Q: The target is a DUF433 domain-containing protein from an unclassified Scytonema, possibly a single domain of it: MKKIIKVTSQGISLDQFIIWAVAEKIGILNQPVDDPAFLGITYRSGASGMRVPVLQGTGLRVQTVVIANQQWGLSVPQIADEYNLSENQVHEALAFYVAHSQEIDRAIAAEQAFESHHV

The starting binder is an antibody Fv: VH: EVQLVQSGAEVKKPGDSLKISCKGSGYDFTRGFIGWVRQKPGKGLEWMGIILVRYDITRYSPSSLGQVSISVDKSISTAYLQWSSLKASDTAMYYCARIPAEPNPDSFALAFDYWGQGTLVTVSS VL: QSVLTQPPSVSAAPGQKVTISCSGSNSNFRFSEVSWYQQLPETAPKLLIYENSKRPSGIPDRFSGSKSGTSATLGITGLQTGDEADYYCGTLHESSLYTVFGTGTKVTVL

Backbone model:
Amino acid sequence: MKKIIKVTSQGISLDQFIIWAVAEKIGILNQPVDDPAFLGITYRSGASGMRVPVLQGTGLRVQTVVIANQQWGLSVPQIADEYNLSENQVHEALAFYVAHSQEIDRAIAAEQAFESHHV
Amino acid sequence: EVQLVQSGAEVKKPGDSLKISCKGSGYDFTRGFIGWVRQKPGKGLEWMGIILVRYDITRYSPSSLGQVSISVDKSISTAYLQWSSLKASDTAMYYCARIPAEPNPDSFALAFDYWGQGTLVTVSS
Amino acid sequence: QSVLTQPPSVSAAPGQKVTISCSGSNSNFRFSEVSWYQQLPETAPKLLIYENSKRPSGIPDRFSGSKSGTSATLGITGLQTGDEADYYCGTLHESSLYTVFGTGTKVTVL
């Protein structure tokens, strides 16, 4: 049973502070690991130490392929040609996106939130 | 060596049309992007827009959308920035710059790695 | 529109170090990779630093970059008169391909 104790310097309860600190630590420890269904996709550290999925051996992010397909309207062969990839690599990145769409959509949205403003 | 060579300075009047050019050499011009950046007298750098060269796909800054047109002629490795009707506020230095398509395995950040020398456009009545 | 704020000017004597800050207008800047550009008087900008801290070939190691949270920093050690220039930070994001440039910093060698 948790007790609510006010944290003097921040105006939040001790329970809320502990829950927040644990959630932050779990987020750091729960950084994504390779999905064995996608051998051509791995994670690397990006900005701020966040791990991002990339096509193995290339450094090209899965979200780059997704953006090229969905926002730029390029077909699989066109993406393969532009980024010097095989069509199989492009297909695997798009299939990875289908399986991990919430993760990838959040990464894309985070970039857009910095860029966007209503000026 | 990678080079972007821009057309010469222009002196124009409000209402004139204008098309300035940026010719690339030393690399496969059809790969990657060409961006346009303006610098008004005494001011900083302002991004205007970008073109994915191979597929003629463009994006514009909010201030440039509907005001200029970005295009490319792949057969002569040349990108263009075009106005149908210039304004006095278009007086600026205009730079083209490239973004390569093939980031190395250790990087996925995009940057303008090579720049043209600039084209000064002066619009005065 | 998001703004990357830089000090208007910095100055130091030859041989000394200067640092130039670049601060994003909102907290999502912490997810952005930063590039730095040098613009010598009456010349085109030149890429100096990409991906926060990496140097293109031909850029001497007295130019350094770093990023921590919502702030990026360009460092110049061994300051030379040839370093008098305007310096801009910038970001370019894949999803929109919009580039946000910093407000610019004039470096003066005393």

Where do they meet?

A: VH sits against target W72, L74, Q78, D81 and E82, with CDR-H3 reaching R44, T58 and R61. VL covers target R61, T64, I67 and the helix from A110 to E115. Numbering is sequential along each chain, not by an antibody scheme. None of these binders has been made or tested; structures and binding effects alike are predictions.

Q: The starting design is our reference, the best so far. In CDR-H1, the backbone of VH G32 hydrogen-bonds to target E82. After VH G32L, does the binder bind more or less avidly?

A: Less avidly, the prediction suggests. No reliable pose emerges, but there may be too little room for a side chain here. The reference stays.

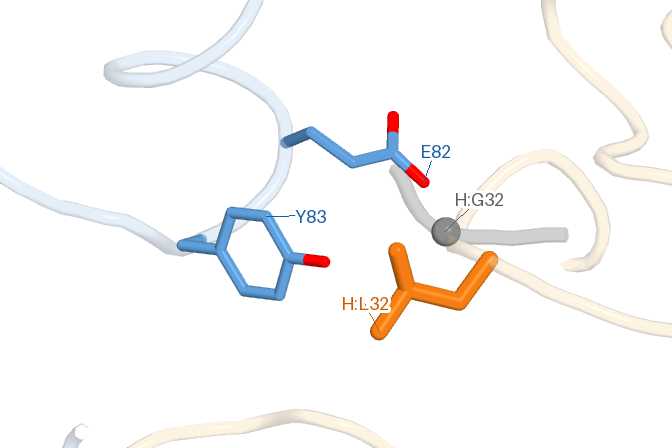
VH G32L beside target E82 and Y83, with the old residue in gray, the new one in orange and the target in blue. The close-ups each come from a single predicted structure, whose polar contacts are dashed; the description keeps to bonds found in a majority of the models.

Q: What about VH G32I, replacing that same glycine beside target E82? Worth it?

A: Probably not; binding is predicted to fall, and the pose is again uncertain. Both rounds suggest that the loop needs glycine's small size or backbone freedom, so glycine stays.

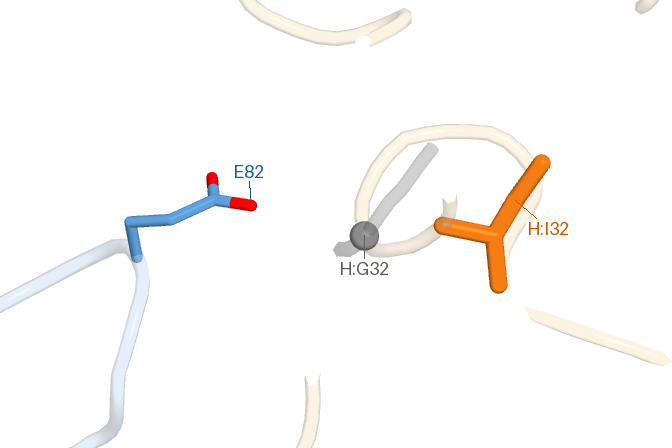
VH G32I beside target E82.

Q: VH F108, in CDR-H3, rests against target R44, V52 and R61. Estimate whether VH F108N improves, impairs or maintains binding.

A: Likely impairs, by the prediction, so it is dropped. The new contacts cannot be placed with confidence. A small polar amide presumably cannot replace the ring's broad packing surface.

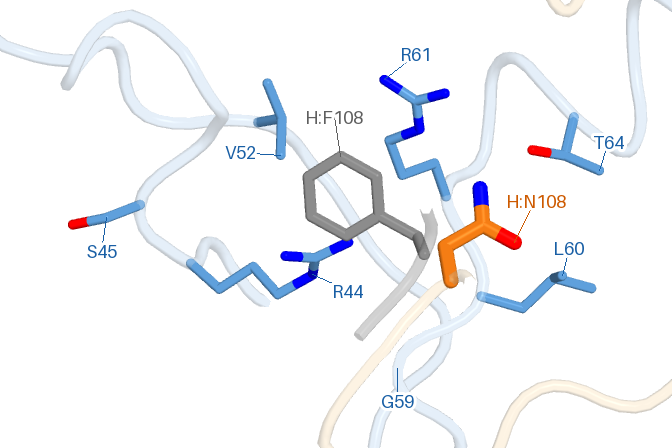
VH F108N among target R44, V52, L60 and R61.

Q: VL S96, in CDR-L3, hydrogen-bonds to target E115. Is binding diminished in the VL S96G variant?

A: Yes, predicted binding is diminished, and serine stays. There is no dependable structure to inspect, but glycine removes a hydroxyl suited to a carboxylate and may also loosen the loop.

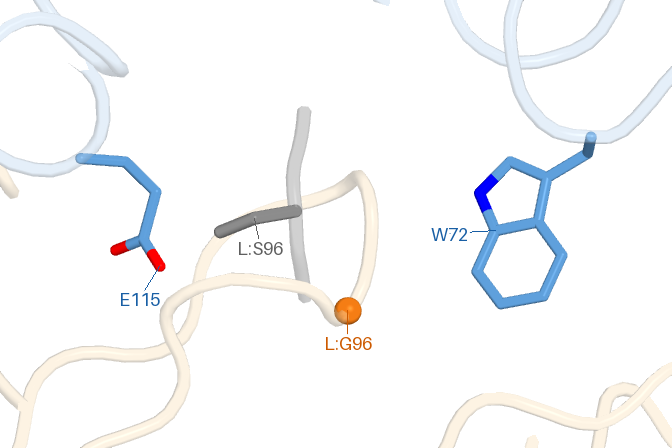
VL S96G with target W72 and E115.

Q: VL T91, also in CDR-L3, only grazes target F114. After VL T91Y, is binding more or less avid?

A: More avid, as modelled, and this becomes the reference. The tyrosine makes no consistent target contact, but the pose shifts. VH F108 leaves target R44, V52 and R61 for L60 and Y83, while VL E33 gains a salt bridge to target R44. The benefit looks indirect, perhaps because the larger side chain rearranges the loops.

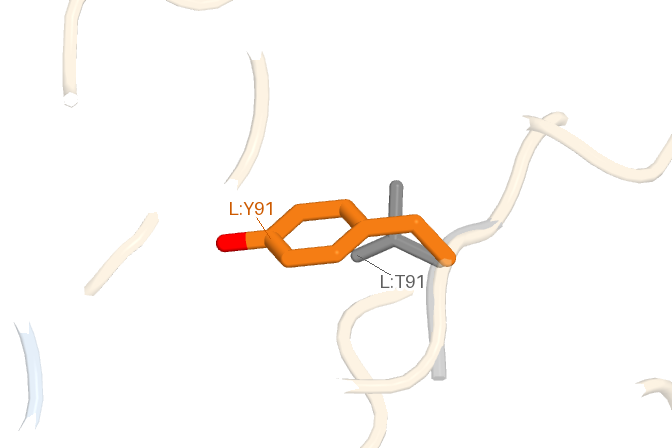
VL T91Y, with the old binder laid onto the new pose and no target residue close enough to draw.

Q: VL F31, in CDR-L1, lies against target W20 and A110. Is VL F31R worth making?

A: Probably not; weaker binding is expected, so phenylalanine stays. The arginine finds no stable partner, and a charged side chain probably suits this nonpolar patch poorly. New contacts elsewhere, including VH R59 with target Q71 and W72, do not compensate.

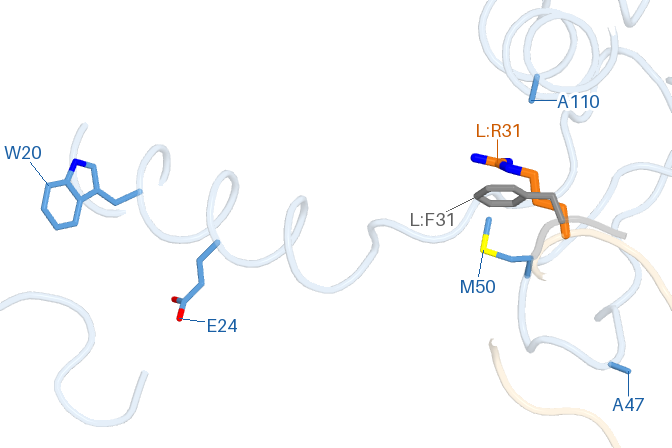
VL F31R near target W20, E24, A47, M50 and A110.

Q: VH L52, in CDR-H2, leans on target W72. Would you estimate that VH L52I improves, impairs or maintains binding?

A: Likely impairs, with a large predicted loss, so the reference stands. No trustworthy pose shows why. Isoleucine is the same size but branches nearer the backbone, which suggests that exact shape matters here.

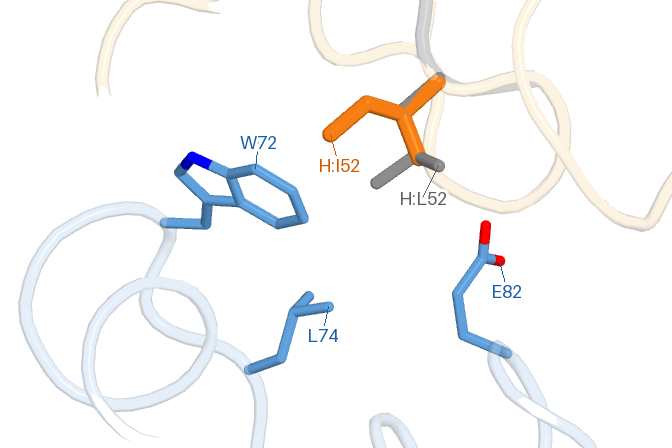
VH L52I with target W72, L74 and E82.

Q: In the same loop, VH I57 now just brushes target W72 and L74. Does VH I57F diminish binding?

A: Yes, computed binding is diminished, and isoleucine is kept. The geometry is unresolved, though the rigid ring may be too bulky. A light contact need not mean there is space to fill.

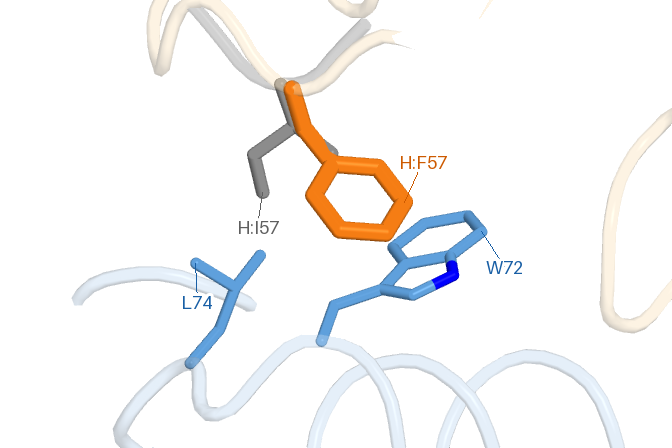
VH I57F with target W72 and L74.

Q: VH F108 now sits against target L60 and Y83. After VH F108H, does the binder bind more or less avidly?

A: More avidly, the prediction says, so it joins VL T91Y in the reference. Histidine keeps both packing partners. VL N28 gains packing and a hydrogen bond with target E111, while VH R31 loses target N84 and VH N104 loses its backbone bond to target T58.

A smaller, more polar ring may suit this spot while keeping the flat face that asparagine lacks. The asparagine round starts from a different pose, however, so that comparison is imperfect.

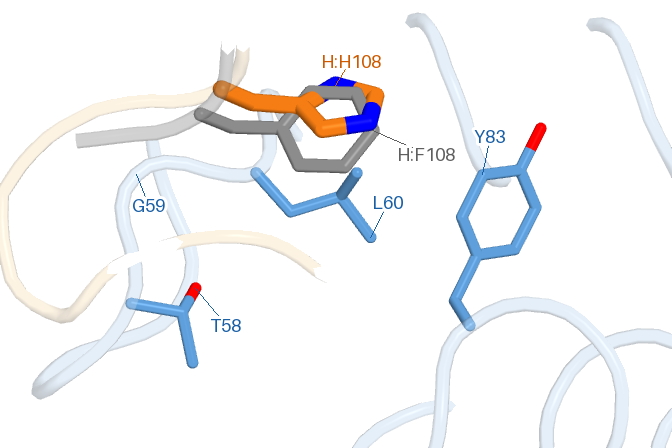
VH F108H among target T58, G59, L60 and Y83.

Q: Consider VH L52A, at the leucine against target W72. Worth it?

A: Probably not; binding is predicted to fall sharply, and leucine stays. The complex cannot be modelled reliably, but alanine presumably falls short of the tryptophan. Together with the isoleucine round, this suggests a need for both leucine's reach and its shape.

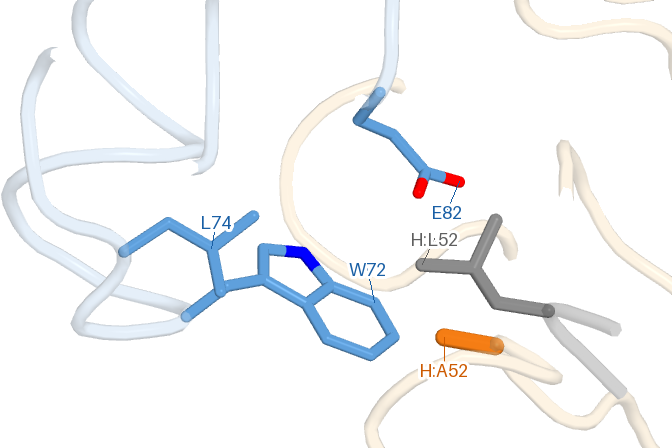
VH L52A with target W72, L74 and E82.

Q: VL E33, in CDR-L1, forms a salt bridge with target R44. Estimate whether VL E33F improves, impairs or maintains binding.

A: Likely improves, by a large predicted margin, and it enters the reference. The ring settles against target G46, A47 and R61. VL F31 gains packing with target S48, VL N52 bonds to the backbone of target A47, and VH P105 moves its backbone bond from target T58 to G59. VH R54 loses its salt bridge to target E82, and VL R30 its bond to target S48.

Glycine and alanine leave a surface that a ring can approach closely. Covering it may be worth more than a salt bridge that competes with water.

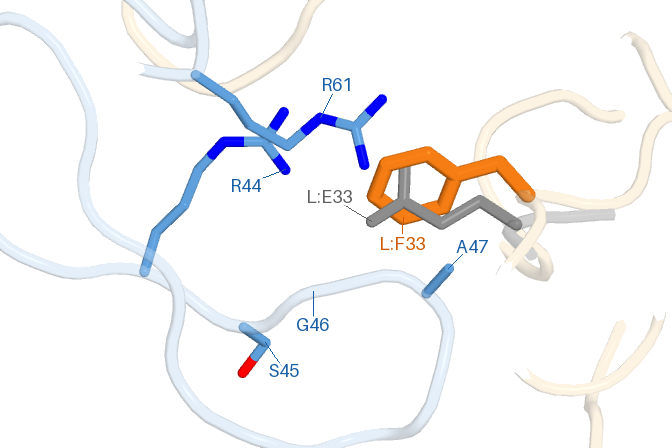
VL E33F among target R44, S45, G46, A47 and R61.

Q: Its neighbor VL S32 makes only glancing contact with target A47. Is binding diminished in the VL S32R variant?

A: No, it is predicted to be about the same, so the reference holds. Arginine lies along target E111 and hydrogen-bonds to its backbone. CDR-L3 gains contacts with target E115 and W72, but VL E94 loses its backbone bond to target E111. The gains and losses may cancel.

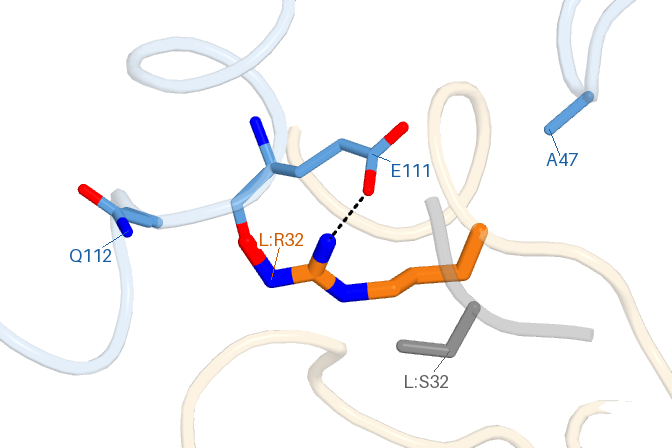
VL S32R with target A47, E111 and Q112.

Q: VH Y55, in CDR-H2, touches target L74 and Q78 and hydrogen-bonds to the latter's backbone. After VH Y55H, is binding more or less avid?

A: Apparently neither; computed binding looks unchanged, and tyrosine stays. Histidine keeps the packing and bonds to target E82 instead, while VH L52 and VH R54 add contacts with target E82 and D81, respectively. Either ring seems able to do the job.

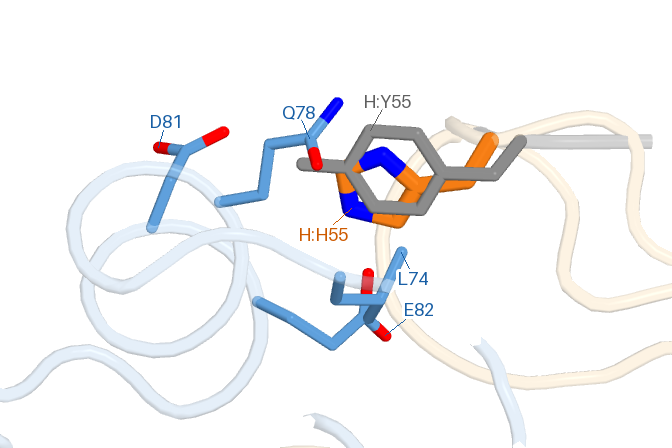
VH Y55H with target L74, Q78, D81 and E82.

Q: Next door, VH R54 forms a salt bridge with target D81. Is VH R54N worth it?

A: Not for binding; no real change is expected, and it is not carried forward. Asparagine only skims target D81 and E82, which suggests that the salt bridge contributes little overall.

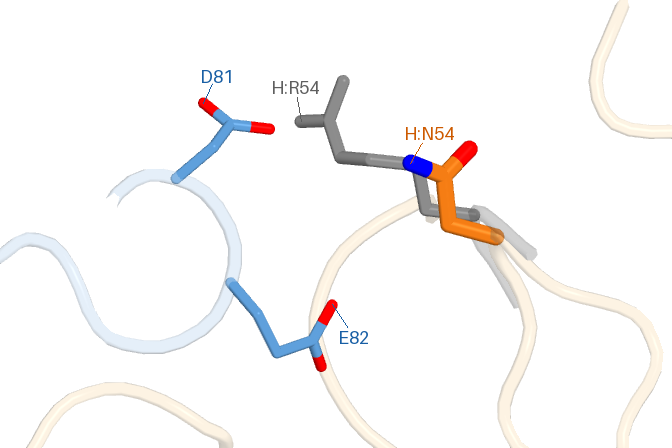
VH R54N with target D81 and E82.

Q: VL N26, in CDR-L1, has no persistent target contact in the reference. Does VL N26G improve, impair or maintain binding, in your estimate?

A: Likely maintains, going by the prediction. Glycine does not engage the target either, so this side chain probably matters little here. The reference is unchanged.

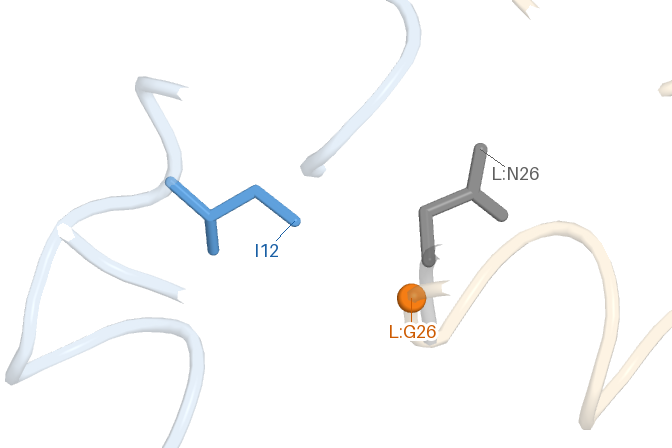
VL N26G near target I12, with the old binder laid onto the new pose.

Q: Which design comes out best overall?

A: The one with VH F108H and VL E33F/T91Y, predicted to bind far better than the start through a confidently modelled interface: VH: EVQLVQSGAEVKKPGDSLKISCKGSGYDFTRGFIGWVRQKPGKGLEWMGIILVRYDITRYSPSSLGQVSISVDKSISTAYLQWSSLKASDTAMYYCARIPAEPNPDSHALAFDYWGQGTLVTVSS VL: QSVLTQPPSVSAAPGQKVTISCSGSNSNFRFSFVSWYQQLPETAPKLLIYENSKRPSGIPDRFSGSKSGTSATLGITGLQTGDEADYYCGYLHESSLYTVFGTGTKVTVL

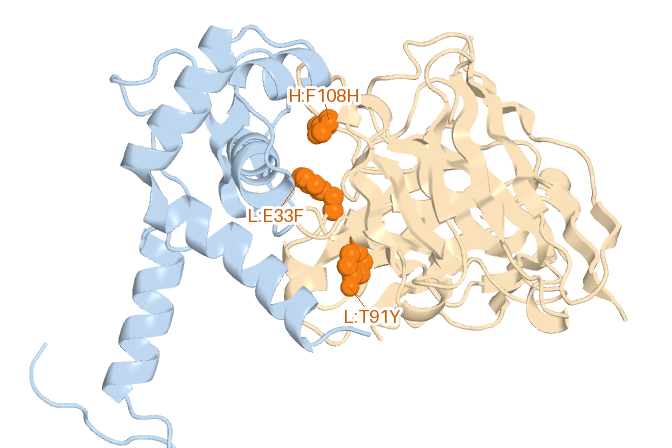
The whole final complex, with the target in pale blue, the binder in pale orange and side chains that differ from the start as orange spheres.

Q: What does this target want from a binder?

A: The predictions favor well-fitted packing. They prefer an aromatic ring at VL 33 against target G46, A47 and R61, histidine at VH 108 against target L60 and Y83, and phenylalanine at VL 31 by target A110. Tyrosine at VL 91 appears to help indirectly, through the pose.

Around target W72, they favor leucine at VH 52 and isoleucine at VH 57. They also favor glycine at VH 32, whose backbone bonds to target E82, and serine at VL 96 beside target E115. VH 54, VH 55, VL 26 and VL 32 each tolerate the one alternative examined.

On this evidence, avoid adding bulk at VH 32 or VH 57, reshaping or shortening VH L52, removing the ring at VH 108, putting arginine at VL 31, or trimming VL S96 to glycine. A salt bridge alone is a weak reason to keep a residue: predicted binding survives the loss of the one at VH 54, and rises greatly when a ring replaces the one at VL 33.